A binder at this site has to cover exposed aromatic and aliphatic side chains while also accommodating the charged groups beside them. The surface is mostly helical and belongs to TusA, a sulfur carrier protein of Gammaproteobacteria.

Target sequence: MVDSADSLPSCHAELDTTGLYCPEPIMLMHNKVRDMQAGEVLKVIASDPATTRDVPKFCGFLGHDLLHQCEQEGHYLYFIRLGHS

Starting nanobody (VHH): QVQLQESGGGLVQAGGSLRLSCTTSGFTDDDYLLSWFRQAPGEEREFVGAILVLFGLTDYADSVKGRFTISRDNAKNTFYLQMNSLKTEDTAVYYCAANTEPPKNYKGPGYYNYWGQGTQVTVSS

Predicted starting complex, target first:
Amino acid sequence: MVDSADSLPSCHAELDTTGLYCPEPIMLMHNKVRDMQAGEVLKVIASDPATTRDVPKFCGFLGHDLLHQCEQEGHYLYFIRLGHS
Amino acid sequence: QVQLQESGGGLVQAGGSLRLSCTTSGFTDDDYLLSWFRQAPGEEREFVGAILVLFGLTDYADSVKGRFTISRDNAKNTFYLQMNSLKTEDTAVYYCAANTEPPKNYKGPGYYNYWGQGTQVTVSS
């Protein structure tokens, strides 16, 4: 199956961290993923440019997959598939 | 410029507890990984646990999970390894180590650029 080049990944949950700054977006993500299951996708919305550094670190350390990262309307979007813990 | 200094090692009976300290200096911010390793005679250095400092996220080796805890003091210049329910197989020289690069292969000692001198922990039966 070939996904459309314009498609964003579907997600099971969404977390809005706009207006927050390092380290708060990552702390909220960590709390949010505790309520989710492996294989589920979390969409994260952020305004802090530090998240471009921090989200990949979060995913790498905890074994999650960063499926897609983009910018829309002045915000940063991240689509994270939860790995096994 | 980055320096790590362990302390708190000693002799303790099996089933007991011990807290190690790692005093840090020379970091410009909290964007780094701090880890504990241990080495028994004739063995390679073994990963014990790590903390991704900026976020307070931790990971532990299976052999110590539930017994060991990494924490940081309020002044942010010292990390602790709290070791509970100690076993004779925990006997080793314990090292703290750090690196500012993105965490990959962090359970291997080769990832780390900064090391302390080590502190001996001996668990008697």
């Amino acid at each position: 199956m070939v996904d459309s080049a314009d498609s964003l990944p579907s997600c099971h949950a969404e977390l809005d961290t706009t207006g927050l700054y390092c380290p708060e977006p990552i702390m909220l993500m960590h709390n949010k993923v505790r309520d989710m299951q492996a294989g589920e996708v979390l969409k994260v919305i952020a305004s802090d440019p530090a998240t471009t550094r921090d989200v990949p670190k979060f995913c790498g350390f905890l074994g999650h997959d960063l499926l897609h990262q983009c910018e829309q309307e002045g915000h940063y979007l991240y689509f994270i598939r939860l790995g096994h813990s | 410029q980055v320096q790590l200094q362990e302390s708190g090692g000693g002799l303790v009976q099996a089933g007991g507890s011990l807290r190690l300290s790692c005093t840090t200096s020379g970091f410009t911010d909290d964007d780094y990984l701090l880890s504990w390793f241990r080495q028994a005679p004739g063995e390679e250095r073994e990963f014990v646990g790590a903390i991704l400092v900026l976020f307070g996220l931790t990971d532990y080796a299976d052999s110590v999970k539930g017994r060991f805890t990494i924490s940081r003091d309020n002044a942010k210049n010292t990390f602790y390894l709290q070791m509970n329910s100690l076993k004779t197989e925990d006997t080793a020289v314990y090292y703290c180590a750090a690196n500012t690069e993105p965490p990959k292969n962090y359970k291997g000692p080769g990832y780390y650029n900064y090391w302390g001198q080590g502190t001996q922990v001996t668990v008697s039966s």

All structures and binding effects described here were computed, not measured. Residues are numbered sequentially along each chain, without an antibody scheme.

At the start, binder Leu33, Ala50, Leu52, Leu57, Asp59, Pro103 and Tyr106 surrounded target Phe61. Binder Leu54 and Phe55 lay against target Cys22 and Pro23, respectively, and binder Asp31 formed salt bridges with target Arg53 and Lys57. Each mutant was made from the best design so far.

## Mutant 1

L52N+F55M was predicted to be deleterious. Binder Leu52 had rested on target Phe61, and binder Phe55 on target Pro23, Ile26 and Asp54, but the mutant could not be placed reliably. A polar amide beside the target's ring, or loss of the binder's own ring, may have been responsible.

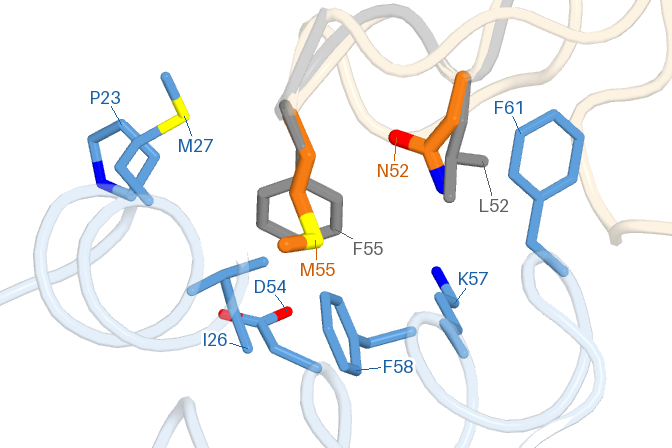
L52N+F55M overlaid on the earlier pose near target Pro23, Ile26 and Phe61, with old side chains gray, new ones orange and target residues blue. Each close-up shows one of several predicted models, with close polar atoms joined by dashes; a bond that most other predictions lack is treated as absent in the text.

## Mutant 2

L33I+L54R+L57I was predicted to be neutral and was not kept. Binder Ile33 still met target Phe61, and binder Arg54 still met target Cys22. Binder Ile57 retained target His30, Phe58 and Phe61 but lost Leu62. The isoleucines apparently preserved enough nonpolar surface.

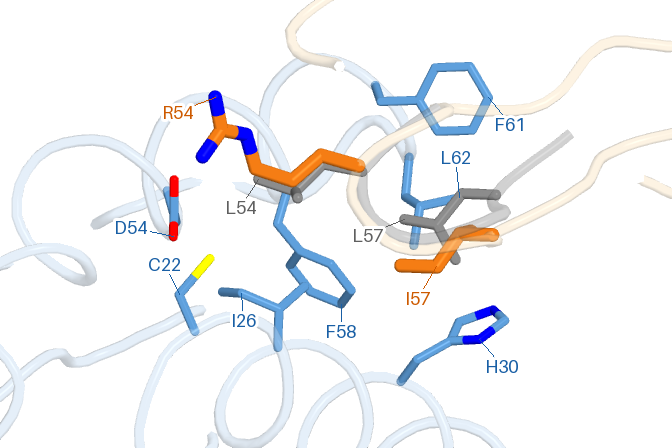
L54R+L57I with target Cys22, His30, Phe58, Phe61 and Leu62.

## Mutant 3

The prediction for L33M+L57V was deleterious, with no dependable binding geometry. Both binder leucines had touched target Phe61. Valine may have been too short to span target His30 and Phe58 as leucine and isoleucine did, though the flexible methionine could also have contributed.

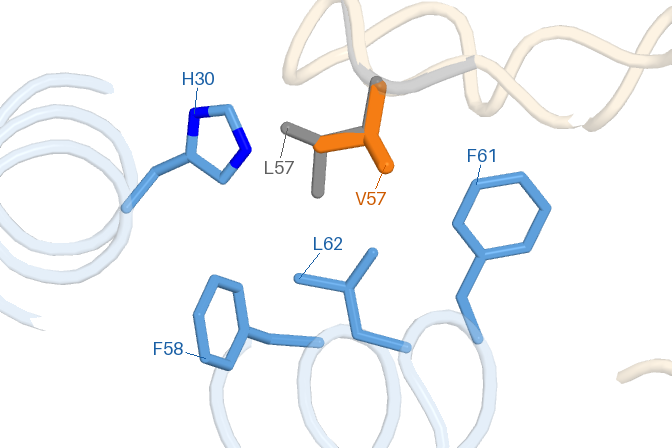
L57V overlaid on the earlier pose, with target His30, Phe58, Phe61 and Leu62.

## Mutant 4

D31L+A50R+L54S was predicted to be deleterious, and its placement was uncertain. The swaps removed the carboxylate that paired with target Arg53 and Lys57, put a long cation where alanine had fitted against target Phe61, and shrank the side chain at target Cys22. Any of these could have hurt.

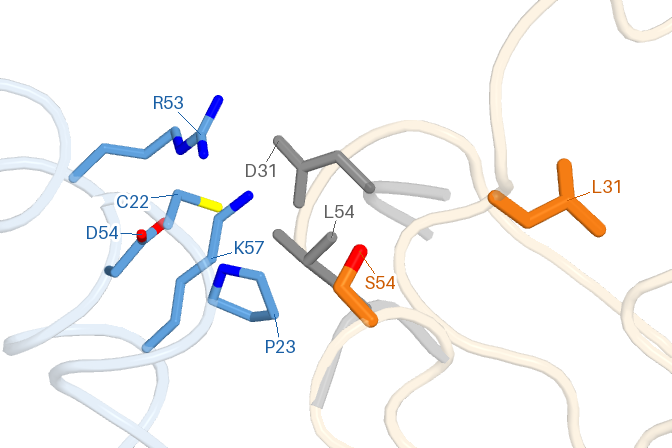
D31L+L54S overlaid on the earlier pose, with target Cys22, Arg53 and Lys57.

## Mutant 5

E101N+Y106H was predicted to be beneficial and became the best design so far. Binder His106 lay against target Phe61 as tyrosine had, while binder position 101 had no lasting contact before or after. The smaller ring or the loss of a negative charge may have helped, but the contacts did not show which.

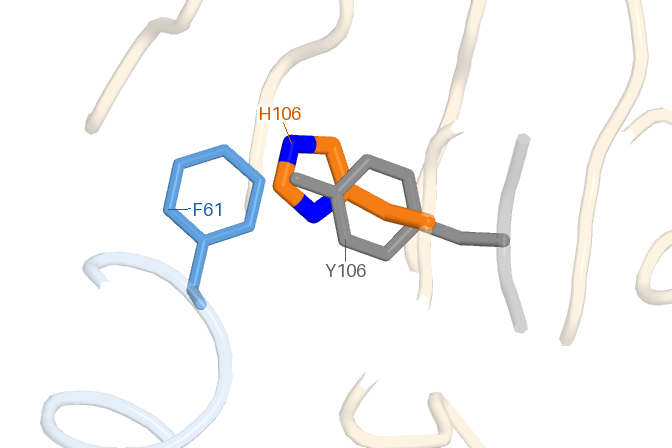
Y106H beside target Phe61.

## Mutant 6

L52F+L57I+H106Y was predicted to be strongly deleterious and gave no trustworthy complex. All three binder positions had bordered target Phe61, with Leu52 also reaching target Lys57. Since Ile57 was tolerated in mutant 2, crowding by Phe52 and the return to Tyr106 seemed likelier causes.

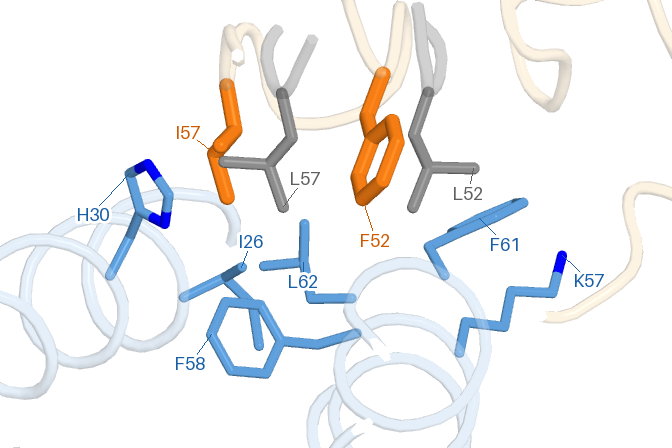
L52F+L57I with target His30, Lys57, Phe58 and Phe61.

## Mutant 7

For D31R+L52I+L54W, the predicted effect was strongly deleterious, and the binding mode was unresolved. Binder Asp31 had paired with target Lys57, which arginine would be expected to repel. Altered branching beside target Phe61 and a bulky indole near target Cys22 may have added to the cost.

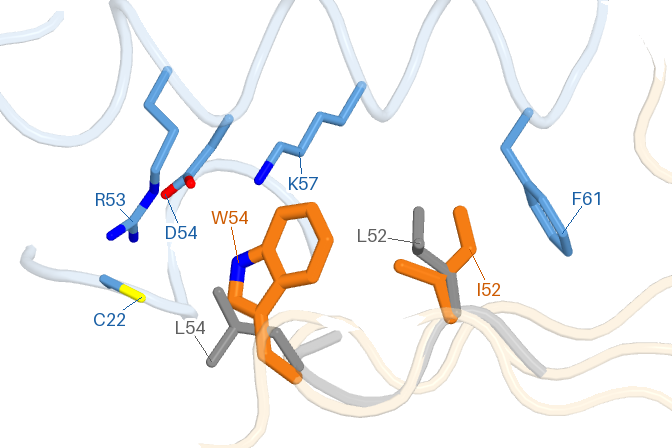
L52I+L54W overlaid on the earlier pose, with target Cys22, Lys57 and Phe61.

## Mutant 8

L33K+L54D+K104R was also predicted to be strongly deleterious, without a reliable placement. Binder Leu33 and Leu54 had covered target Phe61 and Cys22, whereas binder Lys104 only grazed target Gly60. Putting charges into those nonpolar contacts plausibly carried a desolvation penalty, although Arg54 had been tolerated earlier.

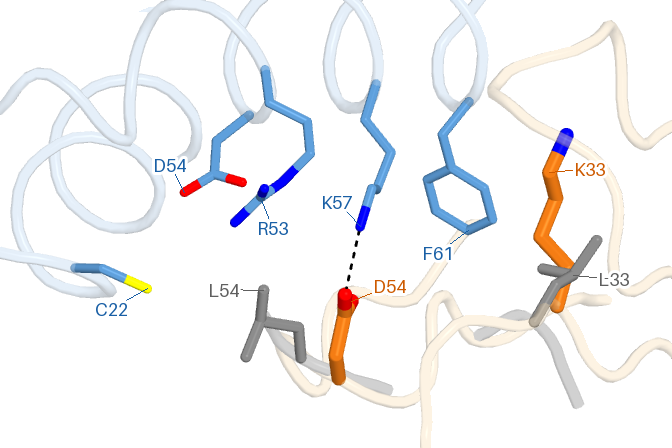
L33K+L54D with target Cys22, Asp54, Lys57 and Phe61.

## Mutant 9

K107R+G110E came out neutral in the prediction and was not carried forward. Neither binder position engaged the target consistently with its old or new side chain, which may explain why even an added charge made little difference.

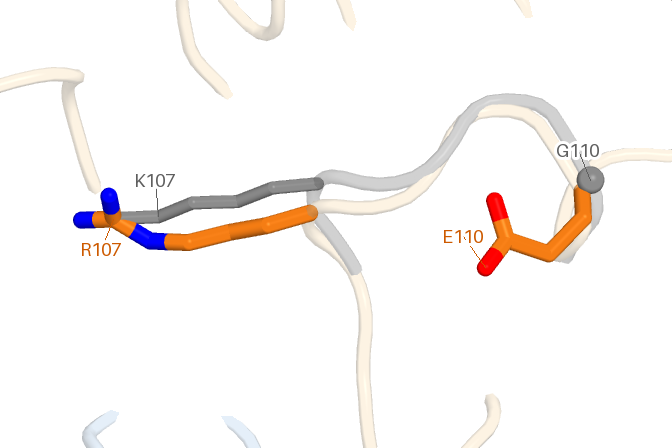
K107R+G110E, with no target residue near enough to draw.

## Mutant 10

T58W+D59Y was predicted to be deleterious, and the binder sat differently on the target. Binder Asp59 had leaned on target Phe61, which binder Thr58 brushed. Now binder Tyr59 met target Cys22 and Pro23 and hydrogen-bonded to target Asp54, while binder Trp58 skimmed target Arg53. These contacts apparently did not compensate for leaving the original arrangement.

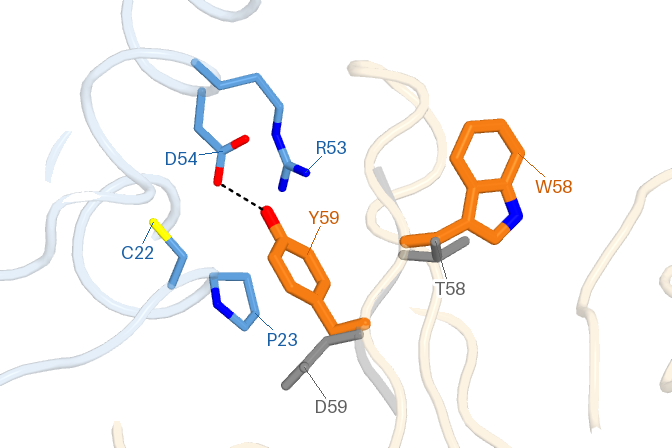
T58W+D59Y with target Cys22, Pro23, Arg53 and Asp54, the old binder overlaid on the new pose.

## Mutant 11

A deleterious effect was predicted for L54I+K104Y. Binder Tyr104 settled against target Lys57, where lysine had only brushed target Gly60, but binder Ile54 lost leucine's contact with target Cys22. Branching nearer the backbone may have suited position 54 poorly, though neither swap was tested alone.

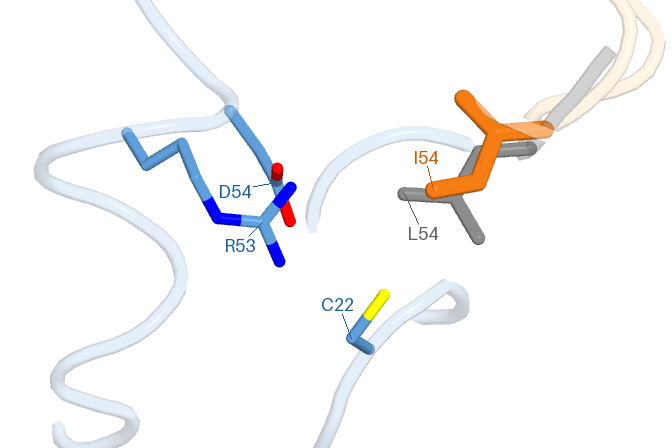
L54I with target Cys22, Arg53 and Asp54.

## Mutant 12

N99S+K104G+N113D was predicted to be beneficial, and all three swaps were kept. Binder positions 99 and 113 still had no persistent target contact, and Gly104, like lysine, only grazed target Gly60. Neighboring binder Pro103, however, regained the contacts with target Lys57 and Phe61 that it had made at the start. The swaps may have helped CDR3 settle, perhaps through glycine's backbone freedom.

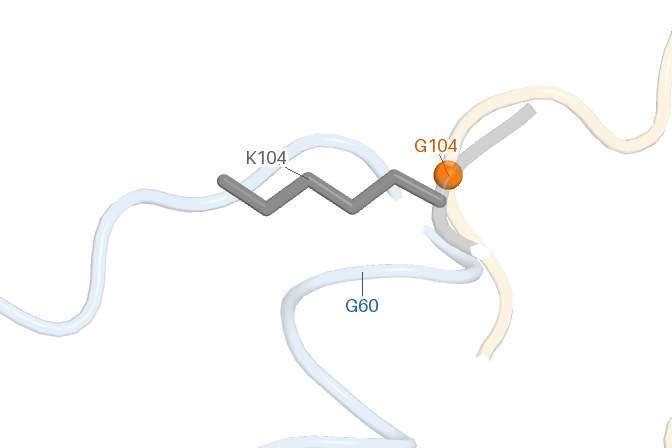
K104G beside target Gly60.

## Mutant 13

L54I+G108N was predicted to be deleterious. Binder Leu54 had lightly touched target Pro23, Arg53 and Asp54, and isoleucine made similarly faint contact with target Cys22 and Pro23. Binder position 108 had no stable contact in either form. The contacts explained little, although Ile54 had also featured in deleterious mutant 11.

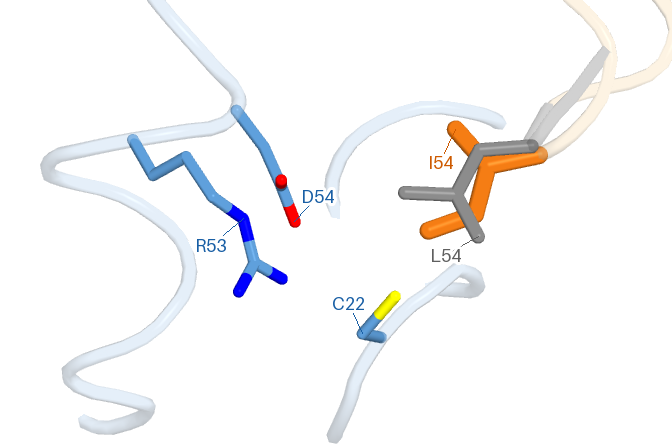
L54I near target Cys22, Arg53 and Asp54.

## Mutant 14

P103L+Y111T, predicted to be beneficial, became the best design so far. Binder Leu103 kept proline's contact with target Lys57 and exchanged target Phe61 for Pro56. Binder Leu52 and Pro102 also closed onto target Lys57, while binder position 111 remained without a firm contact. Better coverage of that lysine's hydrocarbon stem was a plausible reason, but an indirect effect of Thr111 could not be excluded.

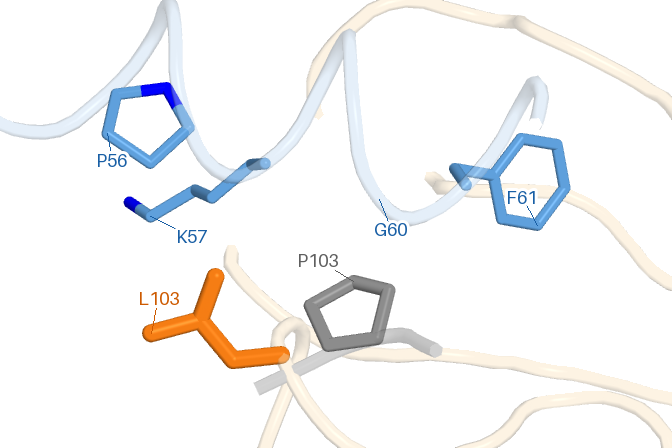
P103L with target Pro56, Lys57, Gly60 and Phe61.

## Mutant 15

A50G+L52M was predicted to be strongly deleterious. Without alanine's methyl group, binder position 50 hardly reached target Phe61. Binder Met52 kept leucine's contacts with target Lys57 and Phe61, but binder Leu103 lost target Pro56. A small cavity next to a more flexible side chain may have loosened the fit.

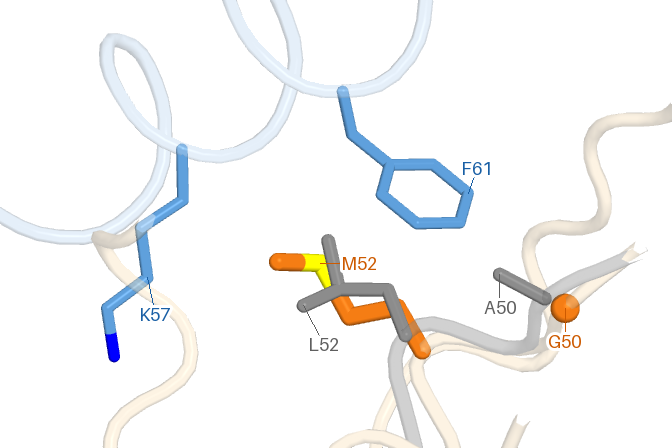
A50G+L52M with target Lys57 and Phe61.

## Mutant 16

The prediction for D31E+L54P+F55S was strongly deleterious, and no convincing complex emerged. Glutamate preserved the charge that had paired with target Lys57, though on a longer arm, and binder Leu54 had only skimmed target Cys22 and Pro23. Proline may have distorted CDR2, while serine removed the ring that had covered target Pro23, Ile26 and Asp54.

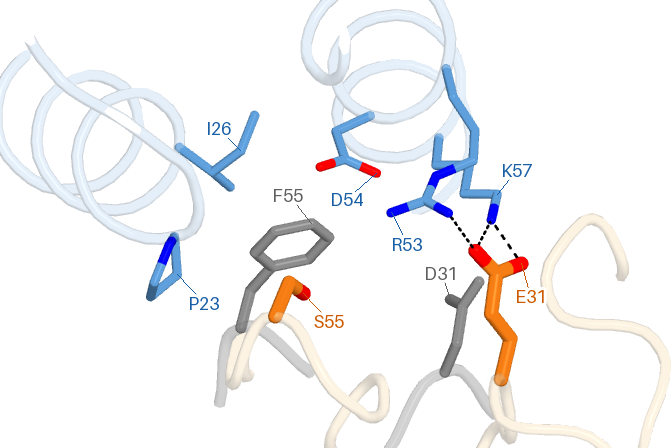
D31E+F55S with target Pro23, Ile26, Asp54 and Lys57.

## The overall best design

Mutant 14 was the best overall, carrying N99S+E101N+P103L+K104G+Y106H+Y111T+N113D, all in CDR3. It was predicted to be far better than the start, with moderate confidence in the modelled interface.

Final sequence: QVQLQESGGGLVQAGGSLRLSCTTSGFTDDDYLLSWFRQAPGEEREFVGAILVLFGLTDYADSVKGRFTISRDNAKNTFYLQMNSLKTEDTAVYYCAASTNPLGNHKGPGTYDYWGQGTQVTVSS

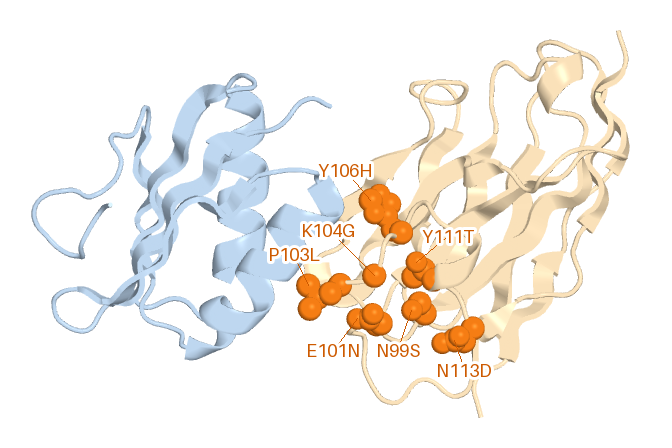
The final complex, with the target pale blue, the binder pale orange and side chains that differ from the start as orange spheres.

## What this target wants

The predictions favored a close, mostly nonpolar enclosure of target Phe61 by binder Leu33, Ala50, Leu52 and Leu57, completed by Asp59 and His106. Isoleucine was tolerated at binder positions 33 and 57. At target Lys57, they favored a salt bridge from binder Asp31 together with aliphatic cover from binder Leu52, Pro102 and Leu103, with glycine following at 104. Binder Phe55 supplied an aromatic face for target Pro23 and Ile26.

Because swaps always came in groups, individual preferences remained inferences. On that basis, the predictions argued against replacing binder Asp31 or Phe55, adding cations or extra bulk around target Phe61, shortening binder positions 50 or 57, exchanging Leu52, using isoleucine at 54, and placing large aromatics at 58 and 59.